# Minibinder substitutions against phage regulatory protein CII

## The surface covered

The binder covers a largely helical surface of phage regulatory protein CII (CP76) from Aurantimonadaceae, where leucine, valine and alanine side chains lie alongside arginines and short loops. The design has 80 residues and meets this surface with two helices. All structures and binding outcomes described here are computed, not measured.

Target sequence: MSELSPDDRALKVMTSALIDACGGACAAAQLLGKAQSLVSGYAVMSEPKRFMPLSDVATLERHCGQPIVSRWLVDRHTAPPKPEALALNDVGRLTIETGDVARVVLQALEDGRVDSAERQAIRRELGELVRAASLILEKVSQP

Starting binder sequence: SILRLMIKPMIEELLRLLKKASKRLNDFDEFEAEHGASDAEQKEFDAGVEQDDIEIMNQAAAIPVTMLAYLKEEAEKANN

Predicted complex (target, then binder):
């Protein structure tokens, strides 16, 4: 069985985050015009030779309005993440972001409708929150 | 570490709830595309979205608060 490098594991975690931000493997597969099993395979550690093509990443990121994988790839060029304990600030930011999404949802429901622009705004905030949560998952999954 | 064992499941649950919320938005988009925006059909669908969104967001918001409380408690143990 082929082994995933630490970088490849992290890429699959961020790929999973992108899929989750699109509503899961079924929804992502519909967006890509591909089989659900293929899309699921991009994110699982048990398929170490299967990675999401960059064109598919671009398509899904356009849908969710957040460059979840692409920003992670860029950020790796500045400094490698240290194998550090989870900081209170990481979770504090997550708490704020979760509250922001809840506020936007409640404001939309107060209007008595959730139009397409409001849904896309919520989708962008959810993508950002999914990204933040996935970065924390990566930290707590390292040995 | 003990923190990884306690925090990881909470993050995984948060991600599950967020995926569910994203799927709800997709379902809303598909419903609107199939049925248009008639007032009666939109109100029925909105009522279902409101209930699920409240439940999803309440559960999701509680997770980071619980994680913060846990991390603060563990930080105090390490200082003492």
């Amino acid at each position: 069985m082929s082994e995933l490098s630490p970088d490849d594991r992290a890429l699959k975690v961020m790929t999973s985050a992108l899929i989750d931000a699109c509503g899961g493997a079924c929804a992502a597969a519909q967006l890509l015009g591909k089989a659900q099993s293929l899309v699921s395979g991009y994110a699982v550690m048990s398929e170490p030779k299967r990675f999401m093509p960059l064109s598919d990443v671009a398509t899904l990121e356009r849908h969710c309005g957040q460059p979840i994988v692409s920003r992670w790839l860029v950020d790796r060029h500045t400094a490698p993440p240290k194998p550090e304990a989870l900081a209170l600030n990481d979770v504090g930011r997550l708490t704020i972001e979760t509250g922001d999404v809840a506020r936007v949802v409640l404001q939309a429901l107060e209007d008595g409708r959730v139009d397409s622009a409001e849904r896309q705004a919520i989708r962008r905030e959810l993508g950002e929150l999914v990204r933040a949560a996935s970065l924390i998952l990566e930290k707590v999954s390292q040995p | 570490s003990i923190l990884r064992l306690m925090i990881k499941p909470m993050i995984e649950e948060l991600l599950r709830l967020l995926k569910k919320a994203s799927k709800r938005l997709n379902d809303f988009d598909e419903f609107e595309a199939e049925h248009g925006a008639s007032d009666a059909e939109q109100k029925e669908f909105d009522a279902g979205v409101e209930q699920d969104d409240i439940e999803i967001m309440n559960q999701a918001a509680a997770i980071p608060v619980t994680m913060l409380a846990y991390l603060k408690e563990e930080a105090e143990k390490a200082n003492n």

Each variant is compared with the baseline, the best design up to that point. Its substitutions, always in the binder, are carried forward only if it becomes the new baseline.

## Nonpolar contacts and the Arg119 region

The first variant combines E50Q and L68F in helix 2, where Glu50 rests against target Leu109 and Leu68 against target Val91 and Gly92. The model predicts essentially unaltered binding. Gln50 keeps the Leu109 contact, while Phe68 trades Val91 for Leu88, which suggests an even exchange of nonpolar surface.

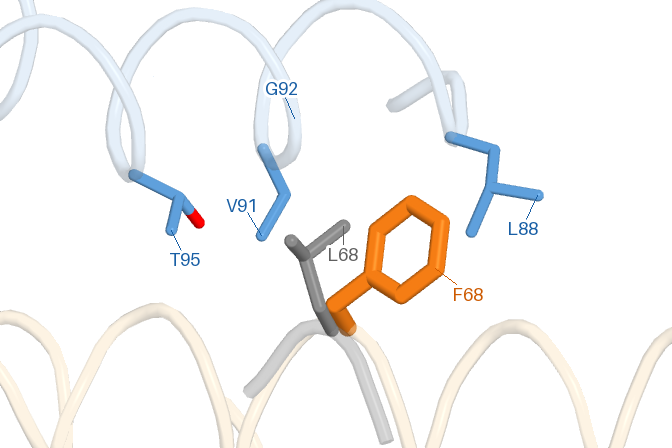
L68F near target Leu88, Val91, Gly92 and Thr95, with the old side chain in gray, the new one in orange and target residues in blue. Each close-up shows one of several predicted models, with close polar atoms joined by dashes; the discussion ignores those that don't recur across predictions.

The next variant carries S22F, D29S and D46E. Binder Ser22 hydrogen-bonds to the backbone of target Ala21, Asp29 forms salt bridges with target Arg119 and Arg123, and Asp46 grazes target Gly112 and Arg113. Taken together, these substitutions appear in the model to disfavor binding strongly. The pose shifts: Phe22 meets target Met14, Ala17, Arg123 and Leu126, Ser29 hydrogen-bonds to Arg119, and Glu46 pairs with Arg113. These plausible contacts do not explain the loss.

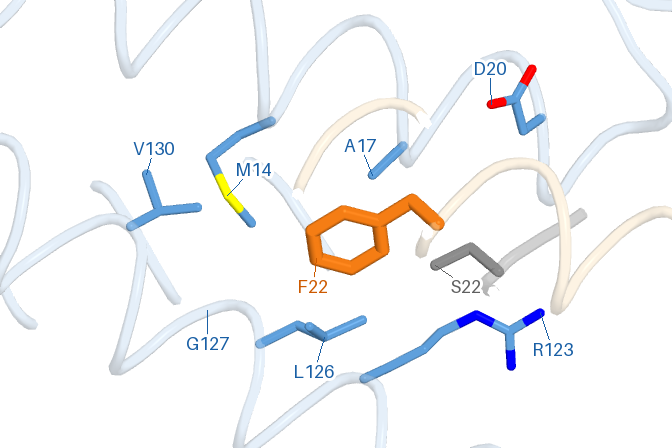
S22F near target Met14, Ala17, Arg123 and Leu126.

I11V, K19F and D29F all fall in helix 1. Ile11 lies against target Ile136 and Leu137, Lys19 against target Asp20, Gly23 and Gly24, and Asp29 pairs with the arginines. The predicted binding call is a large loss. No reliable placement of the binder emerges, so new contacts cannot be assigned. Shortening a nonpolar contact and putting aromatic rings in polar surroundings could each contribute.

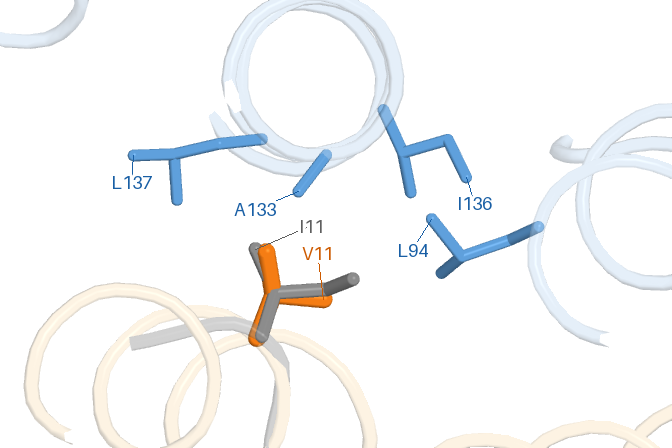
I11V laid onto the earlier design's pose, near target Leu94, Ala133, Ile136 and Leu137.

E32K, A61V and L71M alter the binder's salt bridge to target Arg119, a marginal contact with Thr98, and packing against Leu86, Leu88 and Val91, respectively. As far as predicted binding goes, the set is detrimental. Met71 keeps its predecessor's partners and adds Ala87, Val61 stays marginal, and Lys32 has no stable partner. A positive charge near Arg119 is a plausible cause, although it is not tested alone.

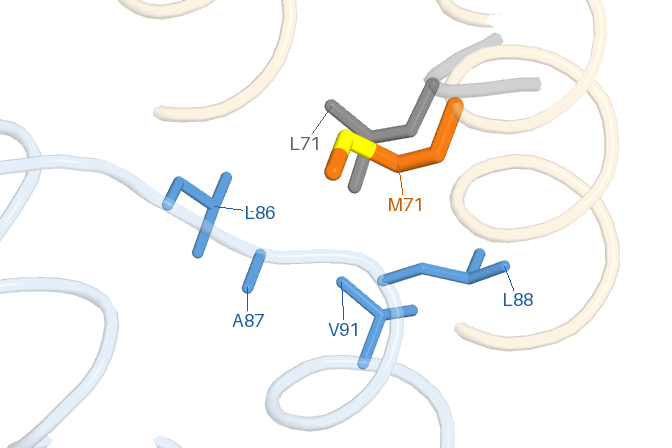
L71M near target Leu86, Ala87, Leu88 and Val91.

## The Val105 patch and the edges of the interface

D29S returns with E41D and D53L. Binder Asp29 pairs with target Arg119 and Arg123, whereas Glu41 and Asp53 make no lasting contact. Model output indicates improved binding, and this variant becomes the baseline. In a shifted pose, Leu53 settles against target Val101, Ala102, Val105 and Leu106, Ser29 hydrogen-bonds to both arginines, and Asp41 remains unengaged. Binder Lys19 also gains polar bonds to target Ser16 and Asp20. Removing a short, acidic side chain from beside a nonpolar patch probably helps, but the substitutions share the credit.

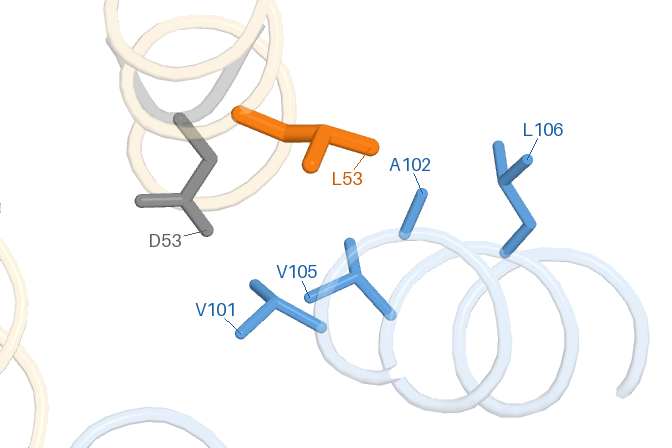
D53L near target Val101, Ala102, Val105 and Leu106, with the old binder laid onto the new pose.

L18F, E32F and L71I follow. Binder Leu18 contacts target Leu129 and Val130, Glu32 pairs with Arg119, and Leu71 contacts Leu86, Ala87 and Leu88. The combination appears binding-neutral in the model. Phe18 keeps the same partners, Ile71 loses Leu88, and Phe32 is disengaged. The salt bridge at position 32 thus seems dispensable, which fits the idea that lysine's charge was the earlier problem.

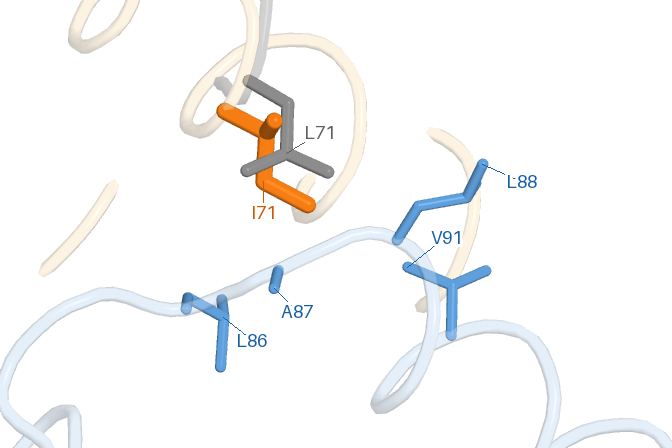
L71I near target Leu86, Ala87, Leu88 and Val91.

K43D and L53K change binder Lys43, which has no regular target partner, and Leu53, which covers the Val105 patch. The computed binding call is a gain, and both substitutions enter the baseline. Lys53 retains only target Ala102 and Val105, presumably through its hydrocarbon stem, and Asp43 makes no persistent contact. The contacts do not account for the gain, though an acid at position 43 may suit the positive charge around target Arg113.

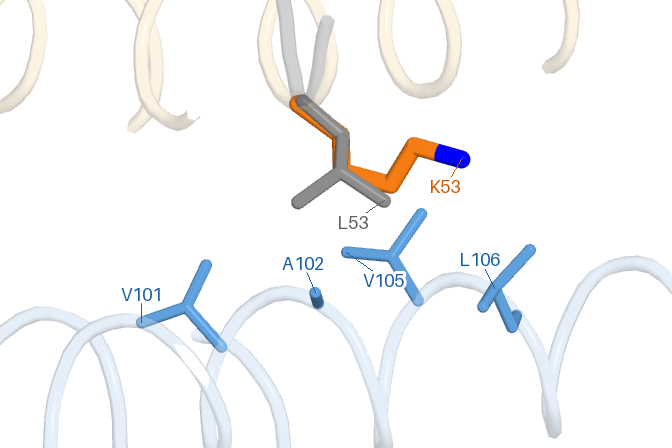
L53K near target Val101, Ala102, Val105 and Leu106.

R4K is paired with Q42R. Binder Arg4 lies on target Val140 and hydrogen-bonds to the backbone of Lys139 and Gln142; binder Gln42 touches target Arg113 and bonds to the Val114 backbone. For predicted binding, the pair is neutral. Lys4 loses the Lys139 bond, and Arg42 gives up the Val114 bond and approaches the like charge of Arg119. New salt bridges from binder Asp43 and Asp46 to Arg113 may compensate.

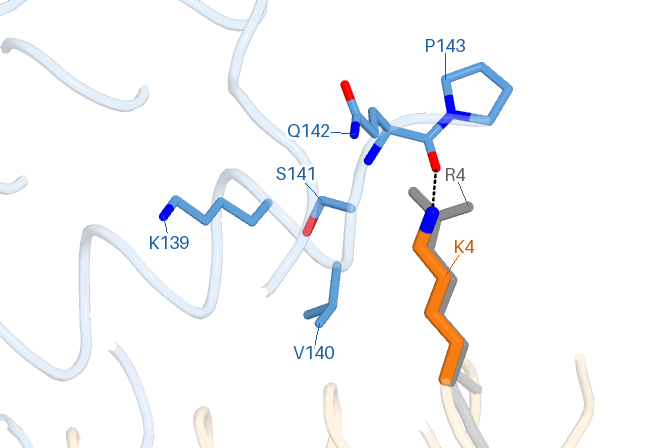
R4K near the target segment from Lys139 to Pro143.

R4K appears again with A60S, changing the same contacts at the target's C-terminus and the packing of binder Ala60 on target Thr98. The model returns about the same binding. Lys4 holds Val140 and Gln142, while Ser60 adds a hydrogen bond to Thr98. That bond may merely replace one to water.

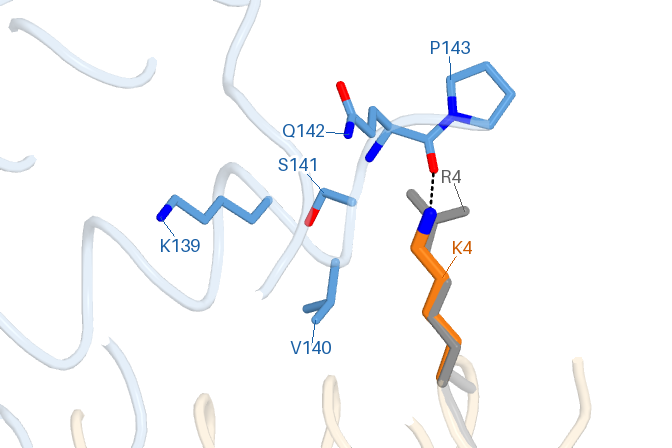
R4K beside target Lys139, Val140, Ser141, Gln142 and Pro143.

## The Val140 and Val91 region

I7S and P64D replace binder Ile7, which rests on target Val140, and Pro64, which brushes target Val91, Leu94 and Thr95. Together they are predicted to disfavor binding. Ser7 scarcely reaches Val140, and Asp64 hydrogen-bonds to Thr95 but sits against Val91. Lost nonpolar packing and a charge beside a hydrophobic residue are both likely costs.

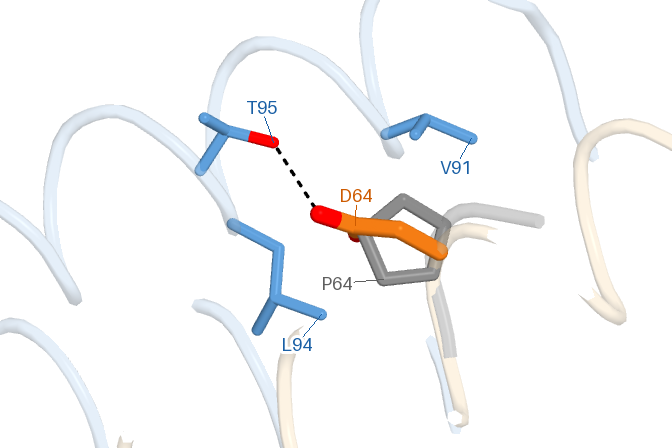
P64D near target Val91, Leu94 and Thr95.

I7M is combined with D46P. Binder Ile7 contacts target Val140, while Asp46 touches target Leu109 and Arg113 and hydrogen-bonds to the Val114 backbone. The modelled call is a large loss of binding. Met7 keeps Val140 and adds Leu86, but Pro46 loses its hold on the target, and binder Ser29 no longer bonds to Arg119. Proline is the likelier cause, since it lacks a hydrogen-bonding side chain and can distort a helix.

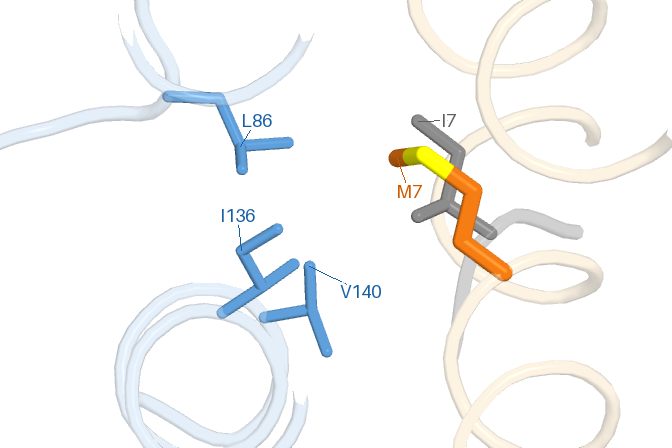
I7M near target Leu86, Ile136 and Val140.

I7L and M67L alter the binder's Val140 contact and the packing of Met67 against target Leu86, Asp90, Val91 and Ile136. In terms of expected binding, the pair is neutral. Leu7 keeps Val140, and Leu67 loses only Ile136, suggesting that both sites accept a similar nonpolar side chain.

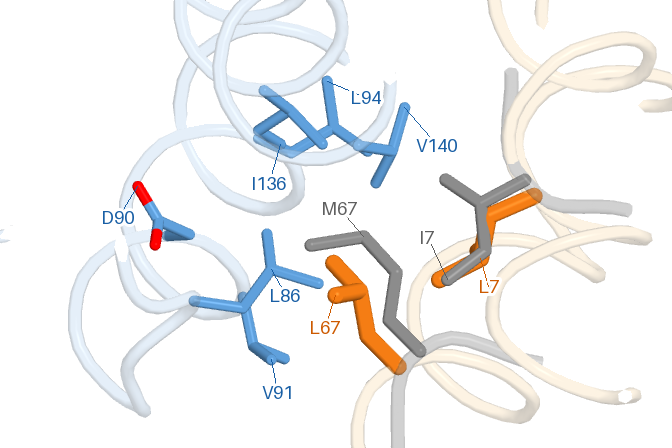
M67L and I7L near target Leu86, Asp90, Val91, Leu94, Ile136 and Val140.

## The Arg113 loop and neighboring helices

L18S and D46N change binder Leu18, which lies on target Leu129 and Val130, and Asp46, which engages Leu109 and the Arg113 loop. Predicted binding is essentially unaltered. Ser18 makes only faint contact, but binder Leu14 now reaches target Leu129 and may compensate. Asn46 keeps Leu109 and bonds to the Gly112 backbone, so a neutral polar group seems able to hold this loop.

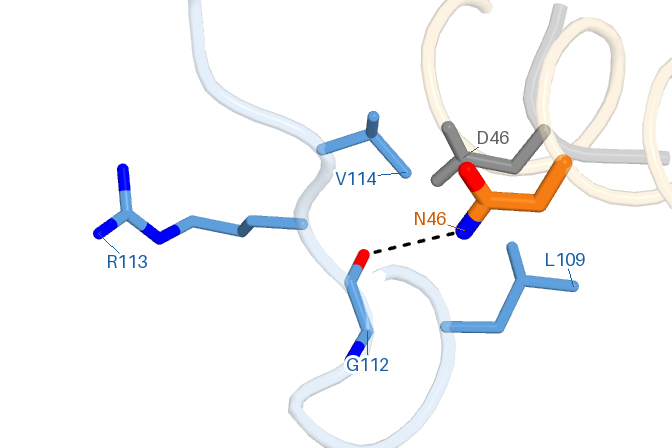
D46N near target Leu109, Gly112, Arg113 and Val114.

R4K and K53L revisit the binder's contacts with target Lys139, Val140 and Gln142, and with Ala102 and Val105. The pair appears binding-neutral by computation. Lys4 behaves as before, and Leu53 regains Val101 and Leu106 without evident benefit. Leucine and lysine therefore seem comparable here, which points indirectly to K43D as the source of the earlier predicted gain.

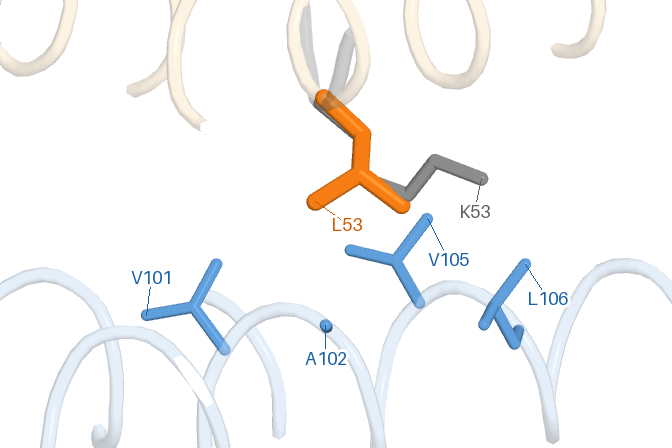
K53L near target Val101, Ala102, Val105 and Leu106.

S22F and D46E are next applied to the current baseline, where binder Ser22 touches target Asp20 and Asp46 contacts Leu109, Arg113 and the Val114 backbone. The predicted binding call is a gain, and both are carried forward. Phe22 lies among target Val13, Met14, Ala17, Arg123 and Leu126, and the longer Glu46 adds a salt bridge to Arg113 while keeping the backbone bond. These contacts may outweigh the loss of binder Lys19's polar bonds to target Ser16 and Asp20. The same residues at positions 22, 29 and 46 fared much worse in the starting design, so their value apparently depends on the intervening changes at positions 41, 43 and 53.

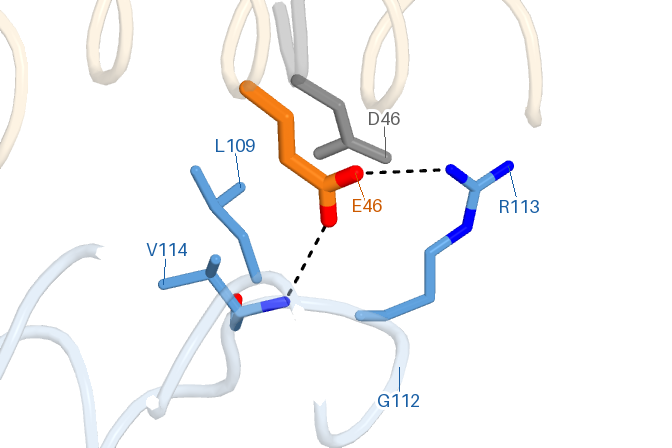
D46E near target Leu109, Gly112, Arg113 and Val114.

R4K, S29D and A60S alter binder Arg4's contacts at the target's C-terminus, Ser29's hydrogen bond to target Arg119, and Ala60's packing on target Thr98. As far as modelled binding goes, the set is neutral. Lys4 and Ser60 repeat their earlier contacts, and Asp29 restores salt bridges to Arg119 and Arg123. Either serine or aspartate seems adequate beside these arginines.

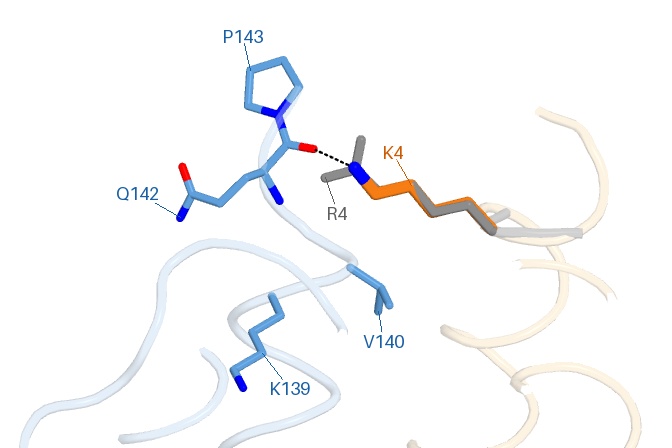
R4K near target Lys139, Val140, Gln142 and Pro143.

## The complete interface

The best design carries S22F, D29S, E41D, K43D, D46E and D53K relative to the start. It is predicted to bind far better, with a confidently modelled interface in which binder Asp43 and Glu46 both pair with target Arg113.

Final binder sequence: SILRLMIKPMIEELLRLLKKAFKRLNDFSEFEAEHGASDADQDEFEAGVEQDKIEIMNQAAAIPVTMLAYLKEEAEKANN

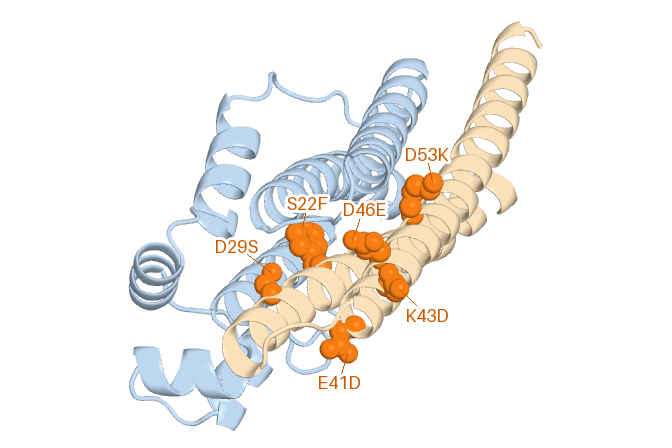
The final complex, with the target in pale blue, the binder in pale orange and side chains that differ from the start as orange spheres.

The predictions favor a nonpolar face with polar anchors at the target's arginines. On helix 1, binder positions 7, 11 and 15 supply aliphatic side chains to the target surface from Val130 to Val140, and phenylalanine at 22 fits near Met14 and Leu126 once the rest of the design accommodates it. Serine or aspartate at 29 serves target Arg119. On helix 2, the models favor acids at 43 and 46 facing target Arg113, lysine or leucine at 53 over Val105, and nonpolar residues at 64, 67, 68 and 71 along the stretch from Leu86 to Leu94.

Binder positions 4, 18, 50 and 60 appear tolerant of the substitutions tried. Proline at 46, lysine at 32, serine at 7 with aspartate at 64, and valine at 11 with phenylalanines at 19 and 29 all occur in variants predicted to bind worse. They are best avoided, although none is tested alone.